# Reading a Binder Interface on a Bacterial Sigma Factor

The target is a sigma-24 subunit of RNA polymerase, ECF subfamily, from Odoribacter; the chain shown may be only one domain of it. Sigma factors guide RNA polymerase to the promoters where transcription begins.

Target sequence: MLLNNKRFELFFNTYYEPVYLFSLKYVREEPVAQDIAQNVFVRLYEKRENFYAIEKAKSFAYTTAHNLCLNHLRHSQIAQKYISQREEEEEQNCLHEITYQETLRLLSFAISQLPPQTREIIQLGLEGNNNTEIADLLHISVNTVKSMKKSAYRRLREILGKEYTLLILKLLGW

The binder is a 71-residue minibinder with three helices.

Starting binder sequence: MSLKVILADFVVSSIESGDIDLSKPELIFILREVMSILEKGLDDDDNSEDTKKNIREAMKEAEEALEQLEQ

The predicted pose of the binder on its target:
């Protein structure tokens, strides 16, 4: 067998850090990357009798790491939006800031595509005006403001596409 | 806080329109997170009374949407 206990230990010492760093580039969270790398090597150890070439063991390690990273990212996008903003800021602040700014640019672009009056209503809301204040500023009723906001949100959903809810959840969590 | 109030309003509007791409449990979870964020904003003394008025209005609409999903 290629991966007896000694050879497995050598393989682990050689490839644990590369698999961890590979995972870290995907998930950007050290504890998660550690868990993924550990899981990869537990699975590799359990299947060690199936490996007759080092290249097959390497391929298994990276394929498994990649799949675990993708699974985490899928679950994390949904779960992360439910987690308090404080915990997220400590571990991934630089990547969070870049993604947050990109998300804001996409939202700003979508807002810029709105018809002028609906765009103005959304912009006034972003400036901190409530529905009554917007109604006064635009010389329309509060019910008209509410109706135009709903129309603006429908149009924003059309512009942003299927992923609009995930985009908005991302912004709420930050 | 104004961005978060507008985005919360957008999420509630999307749920009410029936233009939903998420499961009912996911929508309930999202609405509860929206409520939690807005409640923190209401308890924040740095937010003006005008901002807190906006928060209370958004919370009322989010509660109504949550009740419809949980019936």
């Amino acid at each position: 067998m290629l991966l007896n206990n000694k050879r497995f230990e050598l393989f682990f010492n050689t490839y644990y850090e590369p698999v961890y760093l590979f995972s870290l580039k995907y998930v950007r969270e050290e504890p998660v990357a550690q868990d993924i790398a550990q899981n990869v090597f537990v699975r590799l150890y359990e299947k060690r009798e199936n490996f007759y070439a080092i290249e097959k063991a390497k391929s298994f390690a990276y394929t498994t790491a990649h799949n675990l990273c993708l699974n985490h990212l899928r679950h994390s996008q949904i779960a992360q939006k439910y987690i308090s903003q404080r915990e997220e800021e400590e571990e991934q602040n630089c990547l969070h800031e870049i993604t947050y700014q990109e998300t804001l640019r996409l939202l700003s672009f979508a807002i810029s595509q709105l018809p002028p009056q609906t765009r103005e209503i959304i912009q006034l809301g972003l400036e901190g005006n409530n529905n009554t204040e917007i109604a006064d500023l635009l010389h329309i009723s509060v019910n008209t403001v509410k109706s135009m906001k709903k129309s603006a949100y429908r149009r924003l959903r059309e512009i942003l596409g299927k992923e609009y809810t995930l985009l908005i959840l991302k912004l709420l969590g930050w | 806080m104004s961005l978060k109030v507008i985005l919360a309003d957008f999420v509630v509007s999307s749920i009410e329109s029936g233009d939903i791409d998420l499961s009912k449990p996911e929508l309930i979870f999202i609405l509860r997170e929206v409520m939690s964020i807005l409640e923190k904003g209401l308890d924040d003394d740095d937010n003006s009374e005008d901002t807190k008025k906006n928060i209370r209005e958004a919370m009322k609409e989010a509660e109504e949407a949550l009740e419809q999903l949980e019936q």

The site on the target is mostly helical. It offers a greasy surface that includes Leu126, Leu156, Ile168, Leu169 and Leu172, two tyrosines (Tyr153 and Tyr164), and charged residues of both signs: Lys150 and Arg157 on one side of the ledger, Glu133 on the other. A loop with Gly128 and Asn130 adds polar backbone and side chains. The binder's helix 1 supplies most of the contacts, while helices 2 and 3 add a few each.

Structures and binding effects alike are computed here, not measured, and only experiments could confirm them. Each mutant is compared with the current lead, which at the outset is the starting binder.

## Leucine 3 to tyrosine, with phenylalanine 10 to methionine

Together, leucine 3 to tyrosine and phenylalanine 10 to methionine are predicted to render the binder less potent at binding the target. Both positions are on helix 1. In the current lead, Leu3 rests on the target's Leu126, and Phe10 packs against its Tyr153, Leu156, Arg157, Tyr164 and Ile168. The mutant has no reliably modelled placement, so its contacts cannot explain the result or divide the blame. The lead stays as it was.

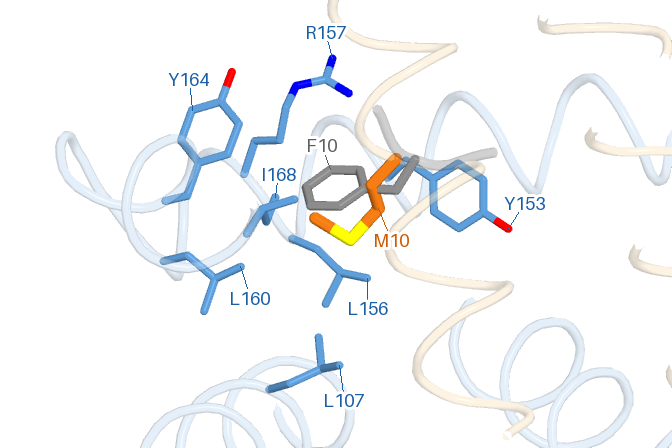
Close-up of phenylalanine 10 to methionine, with target residues including Tyr153, Leu156 and Ile168; the old side chain is gray, the new one orange and the target's residues blue. Only one of the repeated predictions is pictured each time, with dashes for its possible hydrogen bonds; the discussion ignores those that don't recur across predictions.

## Isoleucine 30 to valine, with glutamate 33 to phenylalanine

The model says that isoleucine 30 to valine plus glutamate 33 to phenylalanine greatly weakens the interface with the target. Both sit on helix 2. Ile30 packs on the target's Leu169, whereas Glu33 has no steady target contact. The mutant again lacks a trustworthy pose, so the large loss remains unexplained and belongs to the pair. Neither mutation is kept.

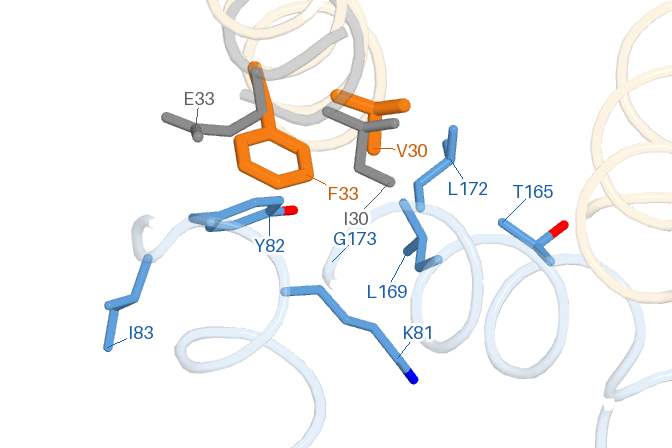
Close-up of glutamate 33 to phenylalanine and isoleucine 30 to valine, laid onto the earlier design's pose, with target residues including Thr165, Leu169 and Leu172.

## Serine 13 to leucine

With serine 13 to leucine, the mutant's predicted affinity for the target decreases. Ser13, on helix 1, packs against the target's Tyr153. No dependable pose shows what Leu13 does instead. One plausible inference is that a greasy side chain suits this spot poorly, because the target's charged Lys150 and Arg157 are nearby. The lead keeps Ser13.

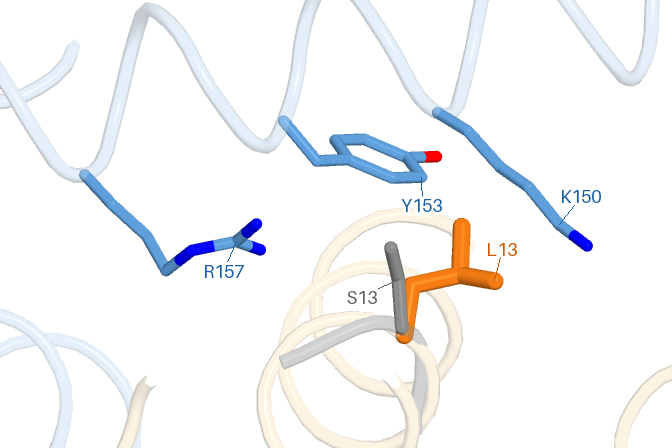
Close-up of serine 13 to leucine, laid onto the earlier design's pose, with the target's Lys150, Tyr153 and Arg157.

## Aspartate 50 to lysine

Set against the current lead, the aspartate 50 to lysine mutant is judged the better binder by prediction. In helix 3, Asp50 lies close to the target's Glu133, a residue of the same charge. Lys50 instead forms a salt bridge with Glu133 and a hydrogen bond to the backbone of Gly128. Replacing repulsion with attraction probably helps, although the pose also shifts: Lys4 gains packing on Leu172, Phe29 gains packing on Tyr62, and Asn54 loses its packing on Asn130. Lys50 is carried forward in the new lead.

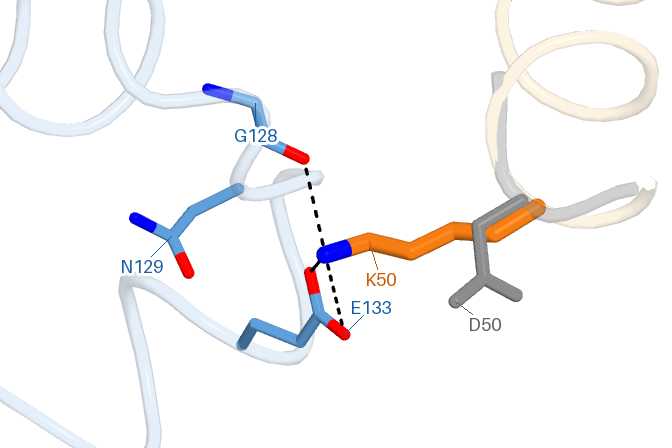
Close-up of aspartate 50 to lysine, with the old binder laid onto the new pose and the target's Gly128, Asn129 and Glu133.

## Serine 14 to alanine

Serine 14 to alanine, compared with the current lead, is predicted to reduce affinity for the target. On helix 1, Ser14 hydrogen-bonds to the target's Arg157 and packs against it. Ala14 still packs on Arg157 and adds Tyr164, but it has no side-chain hydroxyl to keep the hydrogen bond. That missing polar contact likely contributes to the loss. The pose also shifts, and Phe29 leaves Tyr62. Ser14 stays.

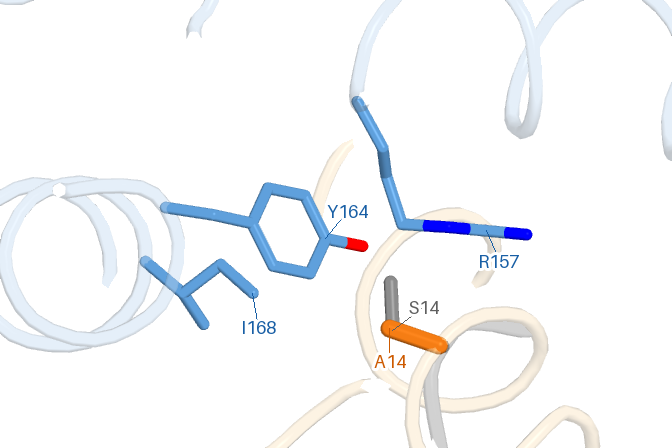
Close-up of serine 14 to alanine, with the old binder laid onto the new pose and the target's Arg157, Tyr164 and Ile168.

## Isoleucine 6 to phenylalanine, with serine 13 to aspartate

Isoleucine 6 to phenylalanine and serine 13 to aspartate, taken together, are predicted to make the binder more potent at binding the target. Ile6 packs on the target's Gly125 and Leu126; the larger Phe6 reaches Leu107, Ile122, Leu126 and Tyr153. Asp13 keeps the packing on Tyr153 that Ser13 had and adds salt bridges with Lys150 and Arg157. Ser14 also gains Tyr164, while Leu3 loses Leu126 and Phe29 loses Tyr62. Opposite charges at position 13 plausibly help, but this mutant cannot separate the two mutations. Both join the lead.

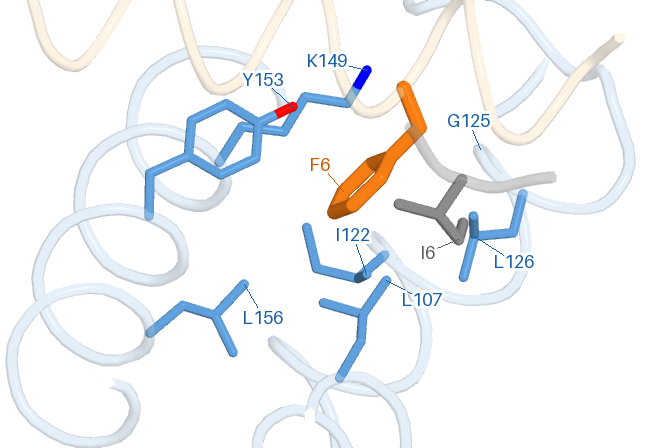
Close-up of isoleucine 6 to phenylalanine, with target residues including Leu107, Ile122, Leu126 and Tyr153.

## Leucine 22 to arginine

The model says that leucine 22 to arginine leaves the strength of the interface about the same. Leu22, in the loop after helix 1, only grazes the target's Arg74 and Thr165. Arg22 forms a salt bridge with Glu163, but Ser17 loses its hydrogen bond to Arg157. The gain and the loss may roughly cancel. The current lead retains Leu22.

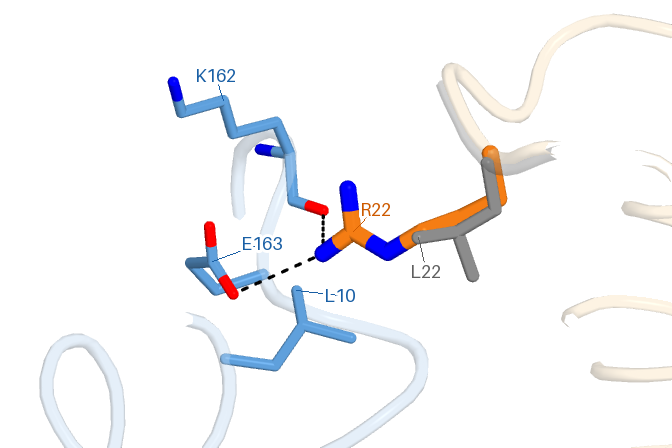
Close-up of leucine 22 to arginine, with the old binder laid onto the new pose and the target's Leu10, Lys162 and Glu163.

## Phenylalanine 6 to isoleucine

With phenylalanine 6 returned to isoleucine and Asp13 left in place, predicted affinity for the target is essentially maintained. Ile6 goes back to Gly125 and Leu126, giving up Phe6's contacts with Leu107, Ile122 and Tyr153. Leu3 regains Leu126, and Ser17 loses its hydrogen bond to Arg157. The inference is that either greasy side chain serves here, and that Phe6 alone may not account for the earlier gain. The lead keeps Phe6.

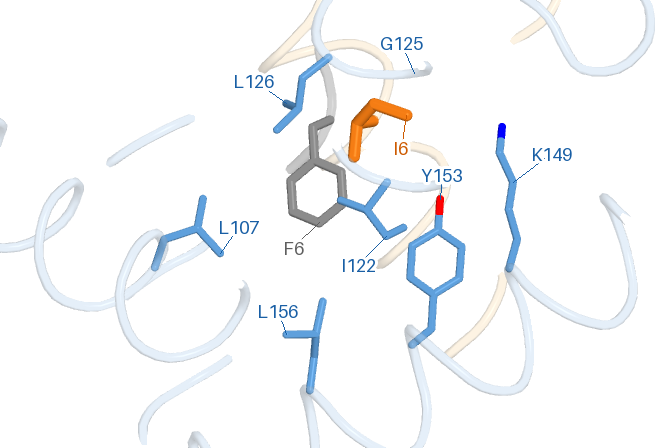
Close-up of phenylalanine 6 to isoleucine, with target residues including Leu107, Ile122, Gly125 and Leu126.

## Aspartate 9 to leucine, with isoleucine 30 to valine

Compared with the current lead, the mutant combining aspartate 9 to leucine and isoleucine 30 to valine is judged a far worse binder by prediction. Asp9, on helix 1, hydrogen-bonds to the target's Tyr153 and packs on it; Leu9 scarcely meets that residue. Val30 trades Leu169 for Ile168 and Leu172. The pose shifts as well: Lys50 loses both its salt bridge with Glu133 and its hydrogen bond to Gly128's backbone, gaining one to Asn129, while Leu7 leaves Leu172 and Leu3 picks up Leu104. Lost polar contacts probably matter, but the two mutations cannot be separated. Neither is adopted.

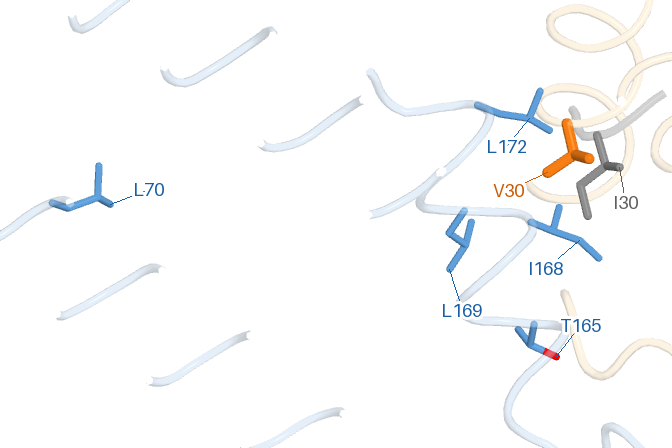
Close-up of isoleucine 30 to valine, with target residues including Thr165, Ile168, Leu169 and Leu172.

## Glutamate 26 to lysine, with lysine 53 to arginine

Glutamate 26 to lysine with lysine 53 to arginine, compared with the current lead, is predicted to enhance affinity for the target. On helix 2, Glu26 has a salt bridge with the target's Arg74, which Lys26 gives up without a steady replacement. On helix 3, Lys53 hardly meets Asn130, whereas Arg53 forms a salt bridge with Glu133. Glu57 also gains a hydrogen bond to Asn130. The new contacts near Glu133 plausibly outweigh the lost one, though the pair was tested only together. Both mutations enter the lead.

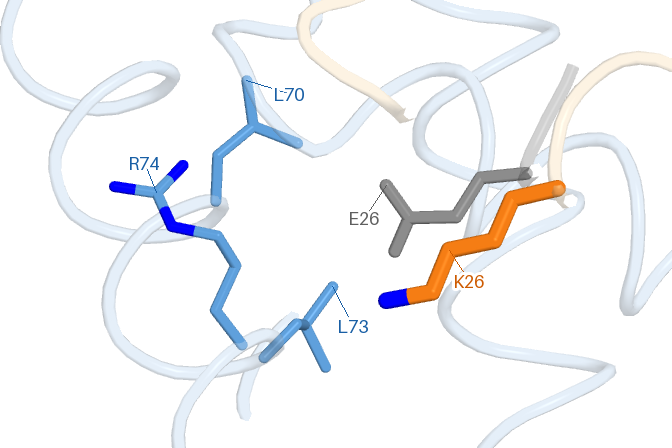
Close-up of glutamate 26 to lysine, with the target's Leu70, Leu73 and Arg74.

## Phenylalanine 10 to methionine, with glutamate 57 to glutamine

Phenylalanine 10 to methionine and glutamate 57 to glutamine together are predicted to leave the binder less potent at binding the target. Met10 keeps Tyr153, Leu156 and Ile168 and gains Tyr164, but loses Arg157 and Leu160. Gln57 loses Glu57's hydrogen bond to Asn130, and Phe6 loses Leu107. Either mutation could be responsible on this evidence. The lead is unchanged.

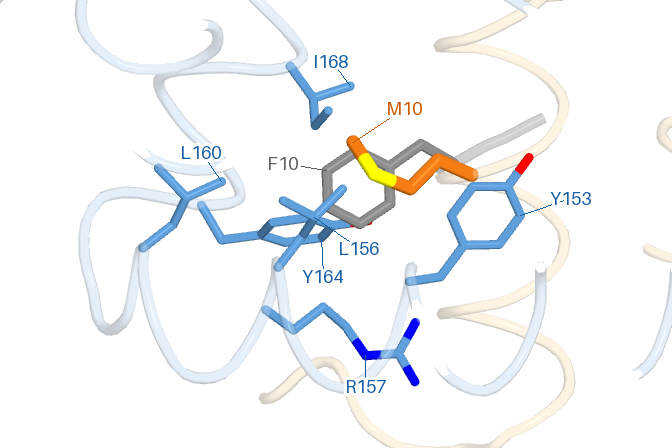
Close-up of phenylalanine 10 to methionine, with target residues including Tyr153, Leu156, Arg157 and Leu160.

## Phenylalanine 10 to methionine

The model says that phenylalanine 10 to methionine, now on its own, weakens the interface with the target. Met10 holds on to Tyr153 and Leu156 and gains Tyr164, both by packing and through a hydrogen bond from its own backbone. It loses Arg157, Leu160 and Ile168. The likely reason is that methionine lacks the aromatic ring that fills this greasy site. Phe10 remains in the lead.

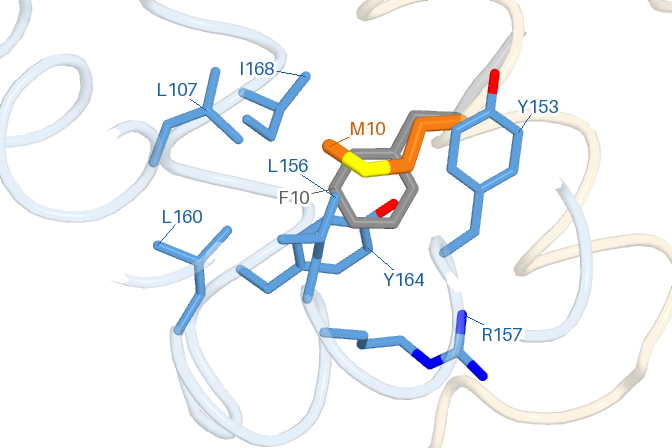
Close-up of phenylalanine 10 to methionine, with target residues including Leu156, Arg157, Leu160, Tyr164 and Ile168.

## Serine 2 to isoleucine

For serine 2 to isoleucine, predicted affinity for the target falls. Near the start of helix 1, Ser2 makes only light contact with Leu126, Glu127 and Gly128. Ile2 packs more firmly on Leu126 and Gly128, yet Asp9 loses its hydrogen bond to Tyr153 and Ser14 its packing on Tyr164. Those losses elsewhere may outweigh the local gain. Ser2 is retained.

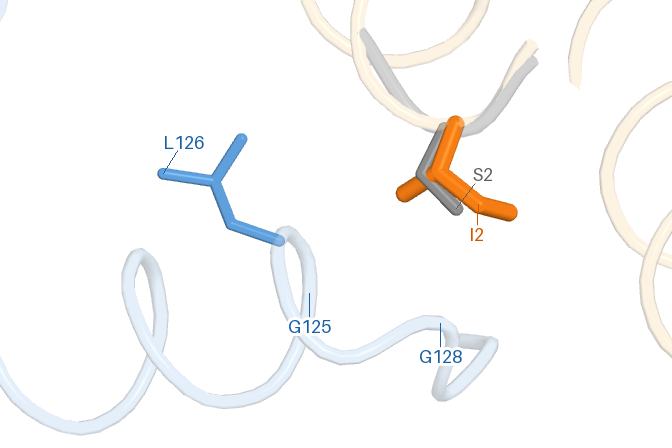
Close-up of serine 2 to isoleucine, with the old binder laid onto the new pose and the target's Gly125, Leu126 and Gly128.

## Leucine 3 to tyrosine, with phenylalanine 10 to methionine, in the current lead

Here leucine 3 to tyrosine and phenylalanine 10 to methionine return in a changed background, and the mutant is judged far worse than the current lead by prediction. Tyr3 packs on the target's Tyr100, leaving Leu3's light contacts with Leu104, Leu107 and Leu126. Met10 makes the same contacts as it does alone, and Ile20 loses Tyr164. Since Met10 alone costs less, Tyr3 probably adds to the harm in this pairing. Neither mutation is kept.

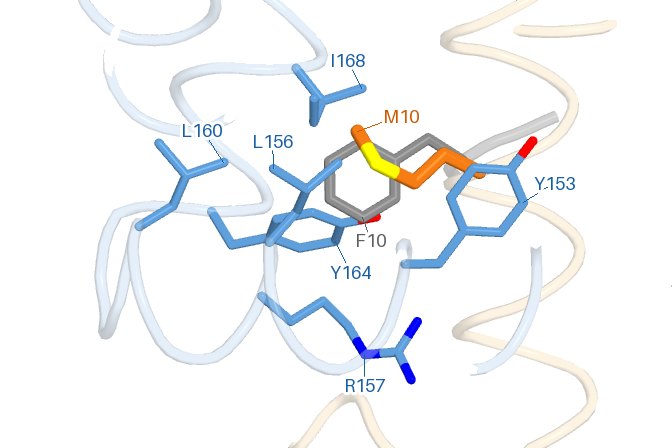
Close-up of phenylalanine 10 to methionine, with target residues including Tyr153, Leu156, Tyr164 and Ile168.

## Leucine 7 to alanine, with asparagine 54 to serine

Leucine 7 to alanine plus asparagine 54 to serine is predicted to preserve affinity for the target, at about the level of the current lead. The smaller Ala7 keeps Leu171 and Leu172 but loses Ile168. Ser54 packs on Asn130 in place of Asn54's hydrogen bond to Gly128's backbone. Polar contacts from Asp9, Lys50 and Glu57 disappear, while Leu3 gains Leu171, Phe6 gains Leu156 and Phe29 gains Trp174. These changes may balance, but the contacts do not settle it. The lead keeps Leu7 and Asn54.

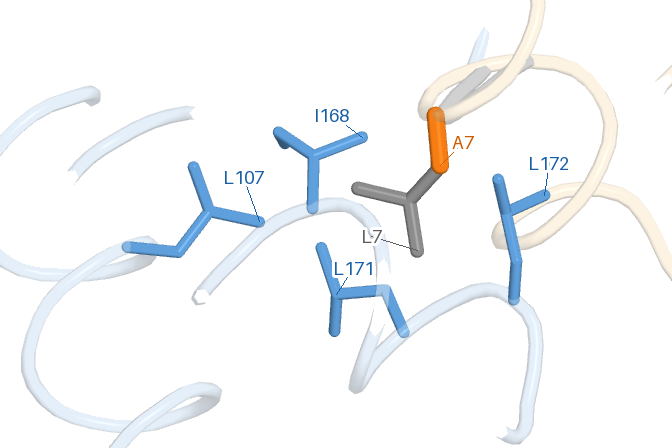
Close-up of leucine 7 to alanine, with the target's Leu107, Ile168, Leu171 and Leu172.

## The best design overall

The best predicted design carries Phe6, Asp13, Lys26, Lys50 and Arg53, and is predicted to bind far better than the starting binder.

Final binder sequence: MSLKVFLADFVVDSIESGDIDLSKPKLIFILREVMSILEKGLDDDDNSEKTKRNIREAMKEAEEALEQLEQ

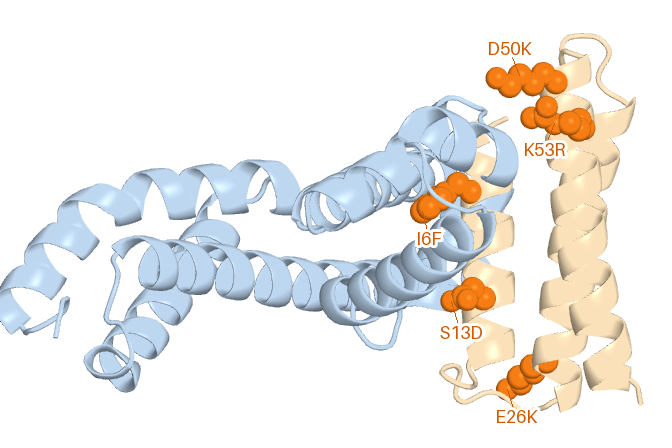
The whole final complex, with the target pale blue, the binder pale orange and the side chains that differ from the start shown as orange spheres.

## What this target wants from a binder

The predictions favor a helix 1 that combines a greasy face with well-placed polar groups. Position 10 wants a large aromatic side chain: methionine loses ground every time, including alone. Position 6 accepts either phenylalanine or isoleucine. Position 14 favors serine, which can hydrogen-bond to Arg157. Position 13 appears to favor an acid facing Lys150 and Arg157, though aspartate arrived there with another mutation; leucine fares worse.

On helix 3, the predictions favor positive charge facing Glu133. Lysine 50 has the clearest support, having been tested alone, while arginine 53 improved the design only as part of a pair.

What to avoid is a negative charge beside Glu133, or extra grease at position 2. Tyrosine at position 3 looks unfavorable, and so does replacing Asp9 or Ile30, but those mutations were never isolated. Position 22 tolerates either leucine or arginine. The broader lesson is to match charge and fill the greasy surface without disturbing contacts elsewhere: a new local contact does not guarantee a better predicted binder.